Nanobody mutations against a bacterial oxidative damage protection protein

The target, an oxidative damage protection protein from Pseudomonadota: MHTKIMCQHLGSLQTRFDEPPYPGKIGKVVLQYISQEAWQLWLEEQTKLINENRLSPLEHDDRKQLEQKLIHYLGLAGYLDEIQQK

The starting nanobody (VHH): QVQLAETGGGLVQPGGARTLSCAASESISKLFSIGWYRQAPGKPRELVAEIYVDGEITYGDSLKGRFTISRDNAANTVNLQMNNLAPEDTALYYCNASLWPNLQLHIYWGQGTQVTVSS

Computed backbone of the complex, before any changes:
């Protein structure tokens, strides 16, 4: 059973996640603030970035680059700063 | 498809210690990430600790350094050492792993192992 969340990326009530869709602290913040619909838009953007820049998500530098793009795309920097200060 | 099996849960007295173990059906060196989450009743599932394929480790914010995650490549397990346990650590502890086949991240969960810290 899915419930709704005020998605911080889309600015409207959308379908929430029941489990984090990404590991780590990024997944925690996405679970709290980002809808499934916004995440799907990010996945489409991620595919373009990987193909256009020939990135390998398993490689450390490429993974960090993709995570930075994720954080920027979904506007998560402020939320991630808050959990690091706690 | 990755199968994950947790062991090590049970009843623990306050101040006690416990080690959880997660066995994976895939070589842990091939996973994008593997780690531990927990969920107490009525609360959202939260990160406890995670190891990425490149060896980077992330811990959840509320653990105050009491928990340590490690990989055992020979046993193909990921272990969570929990020290100085308190009632607020009572939760169902899940092993979690991710794998990146064909440019798509897939997330897998174990069935969970219950850790109960008595008051």
């Amino acid at each position: 059973m899915h419930t709704k969340i005020m998605c911080q990326h889309l600015g409207s009530l959308q379908t929430r996640f029941d489990e984090p869709p990404y590991p780590g602290k990024i997944g925690k913040v996405v679970l709290q603030y980002i809808s499934q619909e916004a995440w799907q838009l990010w996945l489409e953007e991620q595919t373009k970035l990987i193909n256009e820049n020939r990135l390998s998500p398993l490689e450390h530098d490429d993974r960090k680059q993709l995570e930075q793009k994720l954080i920027h795309y979904l506007g998560l920097a402020g939320y991630l700063d808050e959990i690091q200060q706690k | 498809q990755v199968q994950l099996a947790e062991t090590g849960g049970g009843l623990v007295q306050p101040g006690g210690a416990r080690t959880l173990s997660c066995a994976a059906s895939e070589s842990i060196s091939k996973l994008f990430s593997i780690g531990w989450y927990r969920q107490a009743p009525g609360k959202p599932r939260e990160l406890v600790a995670e190891i990425y394929v490149d060896g980077e480790i992330t811990y959840g914010d509320s653990l105050k350094g009491r928990f340590t995650i490690s990989r055992d490549n020979a046993a193909n397990t990921v272990n969570l050492q929990m020290n100085n346990l308190a009632p607020e650590d009572t939760a169902l502890y899940y092993c979690n792993a991710s794998l990146w086949p064909n440019l798509q991240l897939h997330i897998y969960w174990g069935q969970g192992t219950q850790v109960t810290v008595s008051s």

All structures and binding effects here were predicted rather than measured, and they could be mistaken. Residues are numbered sequentially along each chain, not by an antibody scheme.

The site included a proline-rich target loop from E19 to G24, a second loop from P57 to E59, and neighbouring helices bearing K25, K28, Q46, I50, H60, R63 and K64. In the starting model, the binder's F32, S33, E50 and Y52 surrounded target P23. Binder D54, E56 and D61 formed salt bridges with the target's basic residues, while CDR3 reached from the proline-rich loop to target I50. This design served as the first lead.

1. S33H with L103R on the target: probable impairment. In CDR1, H33 lay against target P23 as serine had. In CDR3, L103 had rested on target I50, but arginine only grazed that helix. Trading a hydrophobic contact for a charged group may have been the cost, though neither mutation was tested alone.

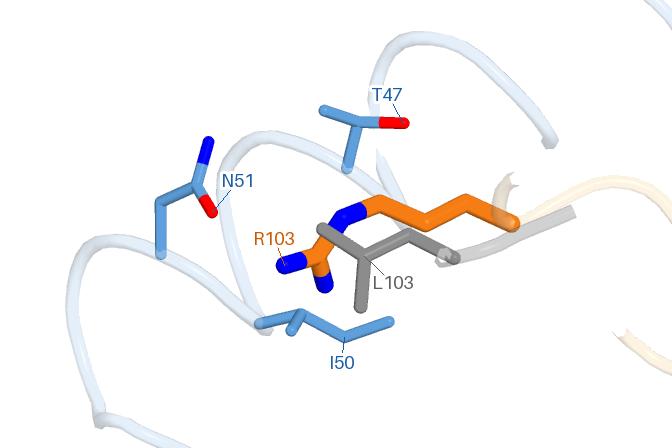
L103R near target T47, I50 and N51, with the old side chain gray, the new one orange and target residues blue. In every panel, a dashed line is a polar contact in that particular model; the text goes by what most predictions agree on, which may be fewer bonds.

2. The S98Y change was predicted to help binding. Serine in CDR3 had hardly reached target P23. Tyrosine lay against target Y22 and P23 and hydrogen-bonded to the backbone of P20 and Y22. Aromatic rings pair well with proline, and this one apparently filled unused space while bringing a hydroxyl to the main chain. The variant became the current lead.

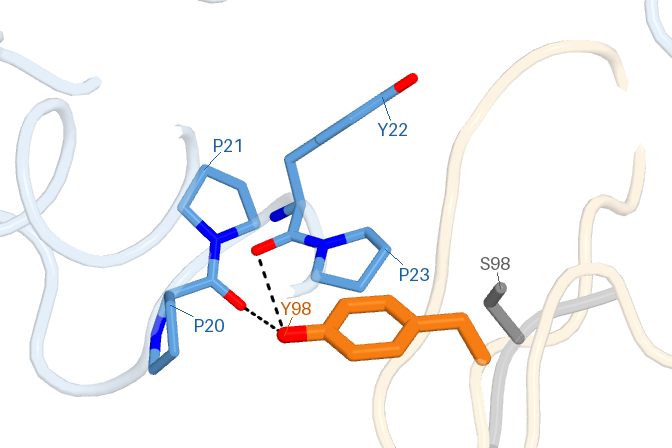
S98Y beside target P20, P21, Y22 and P23.

3. Should the binder carry S33E and Y52R, its affinity was expected to fall sharply. In the current lead, S33 had skimmed target P23, and Y52 in CDR2 had leaned on P23 and R63. The variant could not be placed reliably on the target, so its contacts offered no explanation. Two new charges beside a nonpolar proline were a plausible liability.

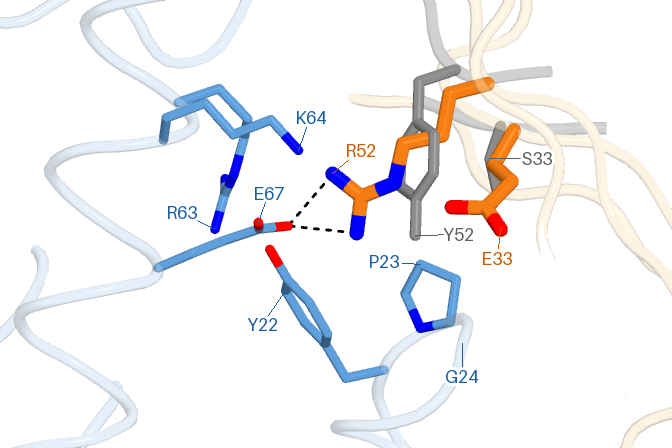
Y52R and S33E, with target Y22, P23, G24, R63, K64 and E67.

4. In the variant with T58E and W100L, predicted recognition of the target improved over the current lead. Threonine in CDR2 had made no stable contact, whereas glutamate reached target G24 and K25 and hydrogen-bonded to the K25 backbone. In CDR3, leucine kept tryptophan's contact with target P57 but gave up I50. The new hydrogen bond suggested a cause without isolating it. Both mutations were carried forward.

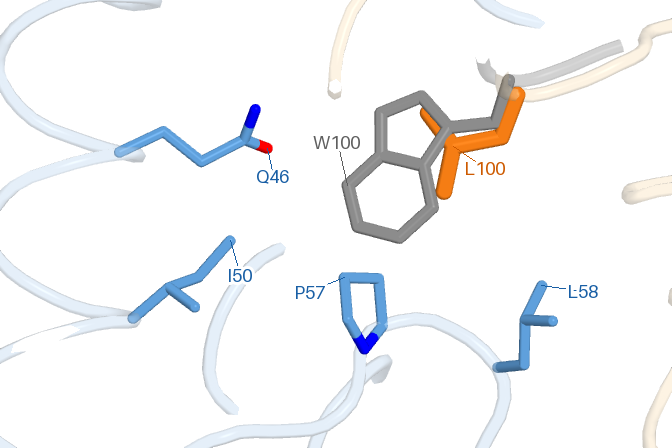
W100L near target Q46, I50, P57 and L58.

5. Modelled binding after F32Y and E58L: greatly reduced. In CDR1, tyrosine kept phenylalanine's contacts, touched target L58 and added a hydrogen bond to target Y22. Leucine at binder position 58 lost the bond to the target's K25 backbone and only brushed G24. That loss seemed the likelier cause, since a hydrocarbon side chain cannot accept a hydrogen bond.

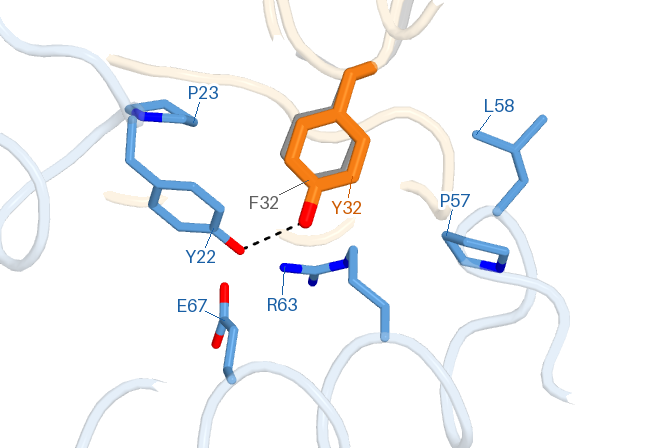
F32Y among target Y22, P23, P57, L58, R63 and E67.

6. Y98R on the target: probable impairment. Arginine reproduced tyrosine's contacts with target Y22 and P23 and its backbone hydrogen bonds, although binder Q104 left target L43 and binder I107 left P20. The local contacts did not explain the decline. Perhaps a rigid, neutral ring suited this loop better than a flexible, charged chain.

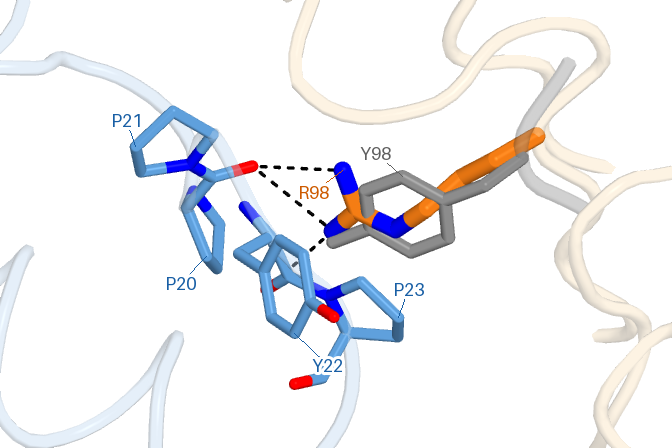
Y98R beside target P20, P21, Y22 and P23.

7. The combined Y52W and L105T change was predicted to hurt binding. Tryptophan stayed against target P23 and R63 and also reached Y22. In CDR3, threonine exchanged leucine's contact with target Y22 for a hydrogen bond to the P21 backbone. Hydrogen bonds to target G24 and Q46 disappeared elsewhere, suggesting that the new contacts came at the expense of the wider fit.

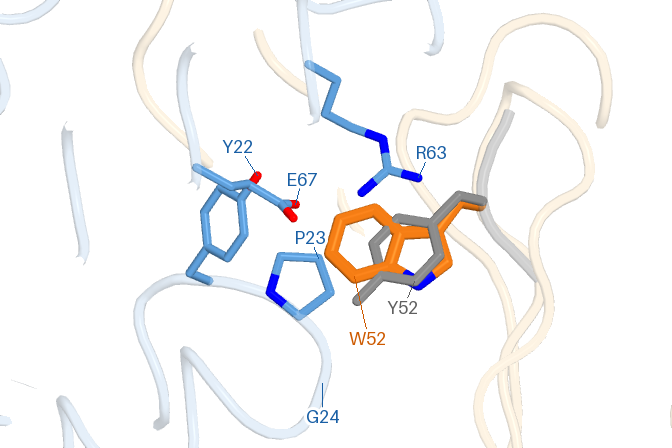
Y52W with target Y22, P23, G24, R63 and E67.

8. With S33A and V53A, the binder's affinity was expected to rise. A33 still touched target P23, and A53 in CDR2 still touched target L58. Around them, binder F32 gained target P57 and L58, and binder E50 bonded to the G24 backbone, while a few other contacts lapsed. The smaller side chains may have let the loops settle closer. The pair entered the current lead.

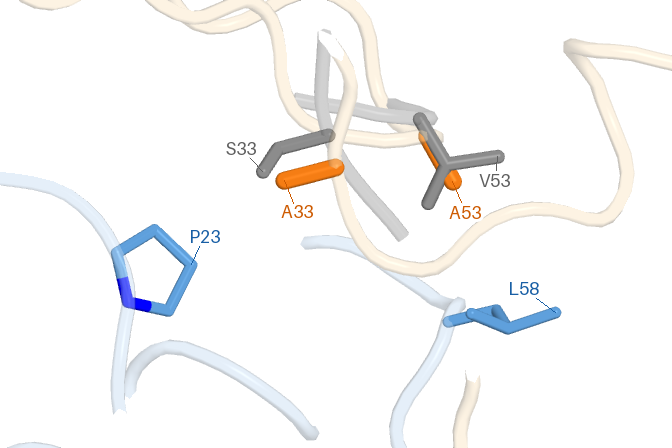
S33A and V53A near target P23 and L58.

9. In the variant with E58D and Y98L, computed recognition was poorer than in the current lead. Aspartate kept the charge but lost the hydrogen bond to the target's K25 backbone, presumably because it was a methylene too short. Leucine still met target Y22 and P23 but could not bond to the loop's backbone. A salt bridge from binder R45 to target E19 evidently did not compensate.

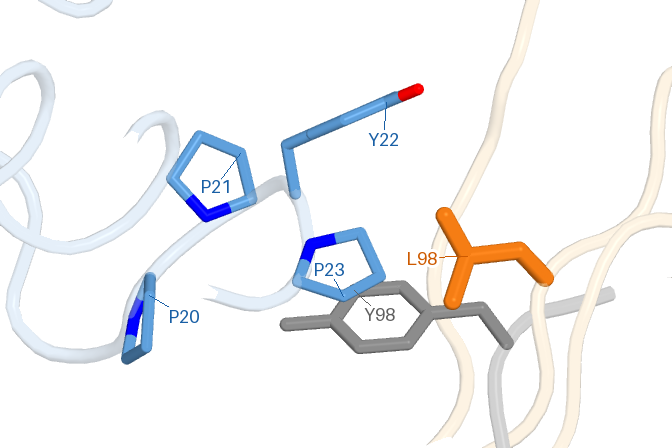
Y98L beside target P20, P21, Y22 and P23.

10. Predicted binding after Y52W and E56Y: greatly reduced. Tryptophan kept target P23 and R63 and added G24, while binder E50 lost its bond to G24. In CDR2, E56 had formed salt bridges with target R63 and K64, whereas tyrosine merely rested on R63. Removing an acid from this basic patch probably contributed to the drop.

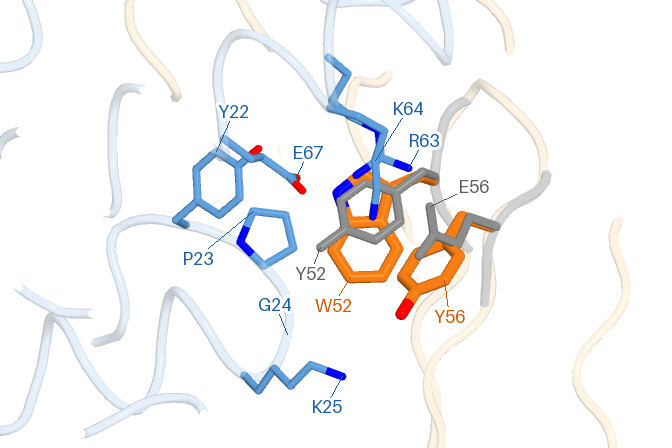
Y52W and E56Y, with target Y22, P23, G24, K25, R63, K64 and E67.

11. L105Y on the target: probably a wash. Tyrosine kept leucine's contact with target Y22, extended to W39, L43 and Q46, and hydrogen-bonded to Q46. However, binder L103 lost its own bond to Q46, and binder Q104 let go of L43. The ring seemed to take over its neighbours' interactions rather than add to them, and the current lead kept leucine.

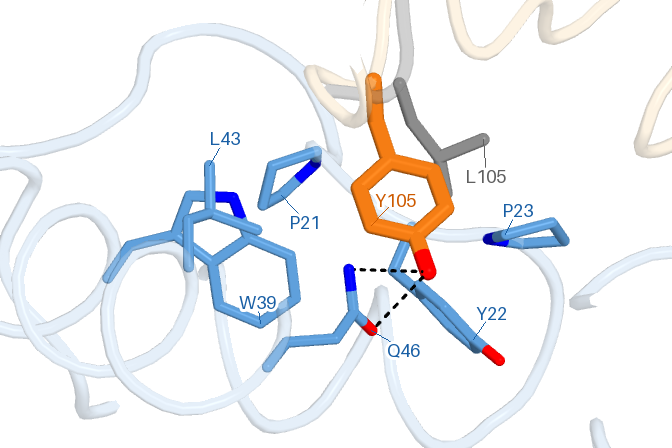
L105Y among target P21, Y22, P23, W39, L43 and Q46.

12. The Y52R and Y98I change was predicted to hurt binding severely. Arginine kept tyrosine's partners and found a salt bridge with target E67, but it brought positive charge close to target R63. Isoleucine retained only target P23, losing Y22 and the backbone hydrogen bonds. Repulsion and a looser hold on the loop could both have mattered.

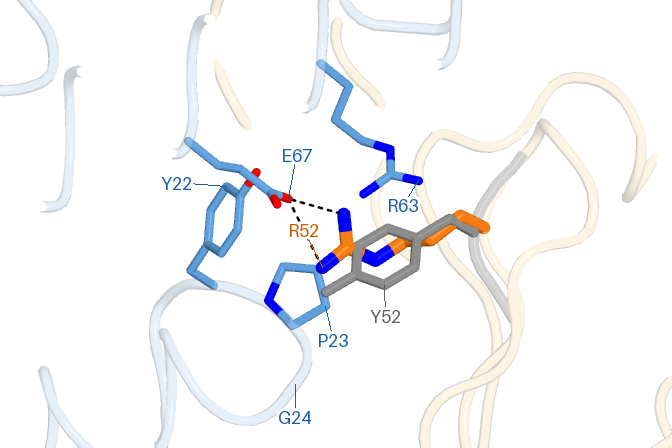
Y52R with target Y22, P23, G24, R63 and E67.

13. Given Y52F and Y98R, the binder was expected to lose affinity. Phenylalanine met target P23 and R63 just as tyrosine had. Arginine stayed against target Y22 and P23 and bonded to the P20 backbone, but no longer to that of Y22. Because Y98R alone had already fared worse in an earlier lead, this variant said little about the hydroxyl of binder Y52.

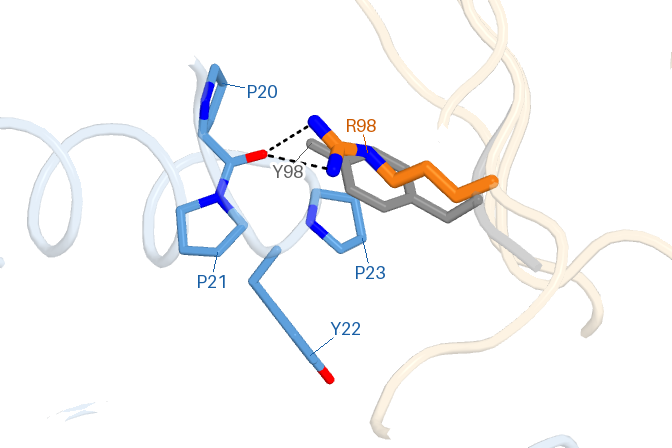
Y98R alongside target P20, P21, Y22 and P23.

14. In the variant with E58V and I107Y, predicted recognition was far poorer than in the current lead. Valine made no lasting contact where glutamate had held target G24 and K25. In CDR3, tyrosine touched target P21 instead of isoleucine's partner, E19. Binder D61 also lost its salt bridge to target K28, and binder L103 its bond to Q46, so the disturbance appeared to spread across the interface.

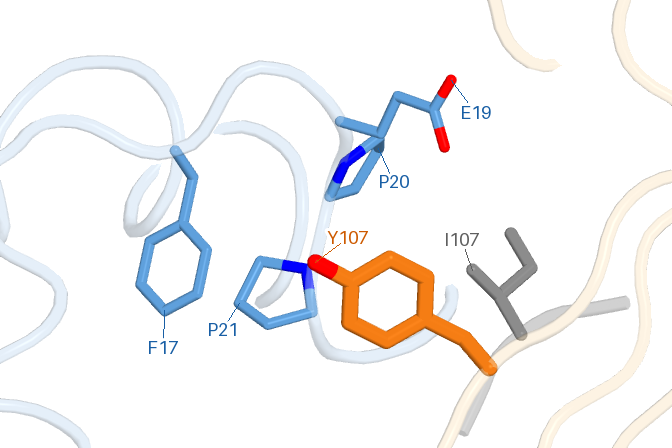
I107Y near target F17, E19, P20 and P21.

15. Modelled binding after F32Y and Y52W: reduced. Both new rings preserved the old contacts, and Y32 again hydrogen-bonded to target Y22. Yet binder E50 lost its bond to target G24, and binder A53 parted from target L58. Extra bulk around target P23 may have displaced these neighbours.

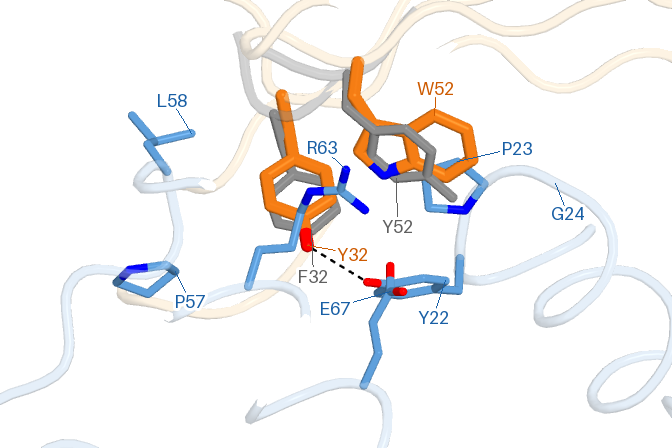
F32Y and Y52W, with target Y22, P23, G24, P57, L58, R63 and E67.

16. D54S with I107V on the target: probable impairment. In CDR2, aspartate had hydrogen-bonded to target H60 and formed a salt bridge with R63. Serine still touched H60 but made neither bond. Valine lost target E19 and scarcely reached P20. Hydrogen bonds shifted elsewhere too, but the missing charge opposite target R63 was a plausible cause.

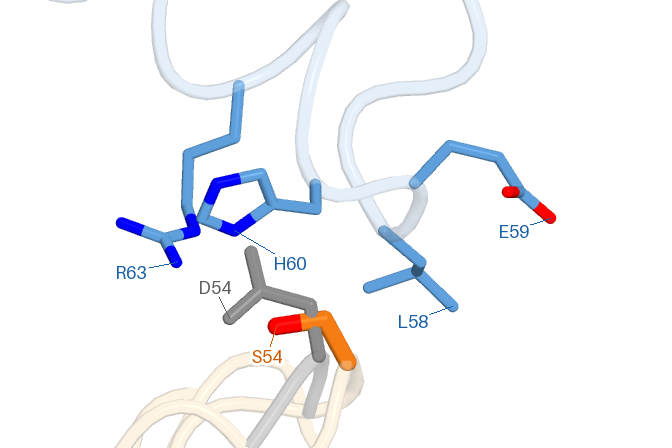
D54S near target L58, E59, H60 and R63.

17. The D54Q and Y98H change was predicted to hurt binding badly. Glutamine hydrogen-bonded to target E59 and the H60 backbone but, being neutral, gave up the salt bridge to R63. Histidine lay against target Y22 and P23 without tyrosine's backbone bonds, perhaps for lack of reach. The new polar contacts apparently could not replace the old ones.

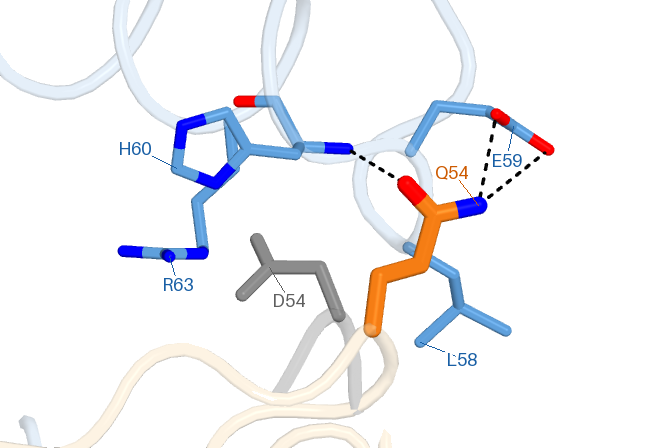
D54Q near target L58, E59, H60 and R63.

18. Should the binder carry Y52H and E58Y, its affinity was expected to fall steeply. Histidine kept tyrosine's contacts with target P23 and R63. Tyrosine at binder position 58 found no steady partner, forfeiting target G24 and the K25 backbone bond. This echoed the other replacements of that glutamate, although each had come with a second mutation.

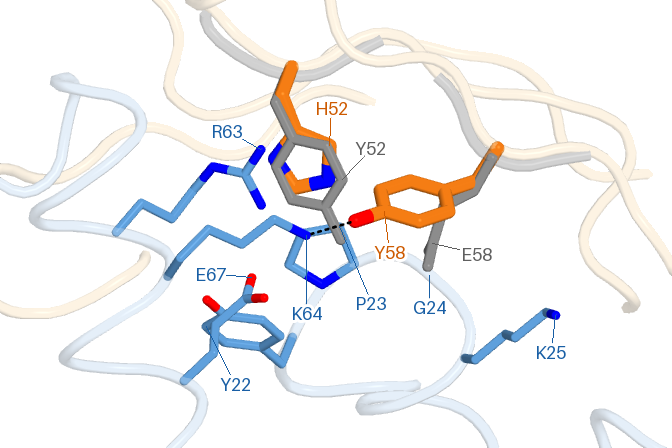
Y52H and E58Y, with target Y22, P23, G24, K25, R63, K64 and E67.

The best design overall was variant 8, carrying S33A, V53A, T58E, S98Y and W100L. Its interface was modelled with confidence, and it was predicted to bind far better than the starting nanobody.

Its sequence: QVQLAETGGGLVQPGGARTLSCAASESISKLFAIGWYRQAPGKPRELVAEIYADGEIEYGDSLKGRFTISRDNAANTVNLQMNNLAPEDTALYYCNAYLLPNLQLHIYWGQGTQVTVSS

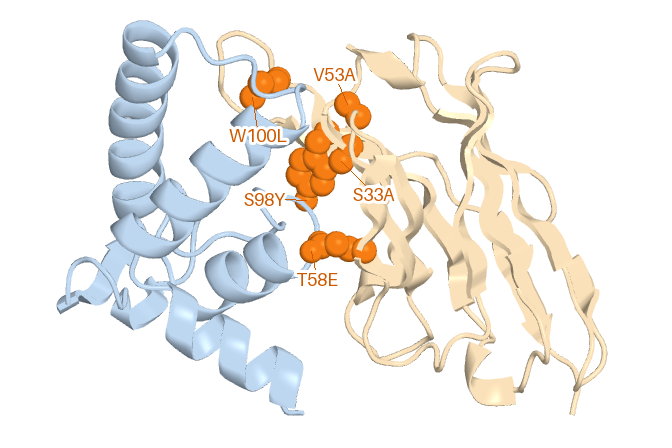
The whole final complex, with the target pale blue, the binder pale orange and the side chains that differ from the start as orange spheres.

Taken together, the predictions favored aromatic rings around the target's Y22 and P23, supplied by binder F32, Y52 and Y98. The clearest case was Y98, which combined ring contact with backbone hydrogen bonds and was the only gain from a lone mutation. Small residues suited binder positions 33 and 53. Leucines at binder positions 100, 103 and 105 covered target P57, I50 and Y22 respectively, and tyrosine was tolerated at 105.

The models also favored acidic binder residues: D54 and E56 facing the target's H60, R63 and K64 patch, D61 facing K25 and K28, and glutamate at 58, long enough to reach the K25 backbone. With the caution that most mutations came in pairs, the predictions argued against removing the acids at binder positions 54, 56 and 58, placing positive charge at 52 or 98, enlarging the rings at 32 and 52, or giving up the tyrosine at 98.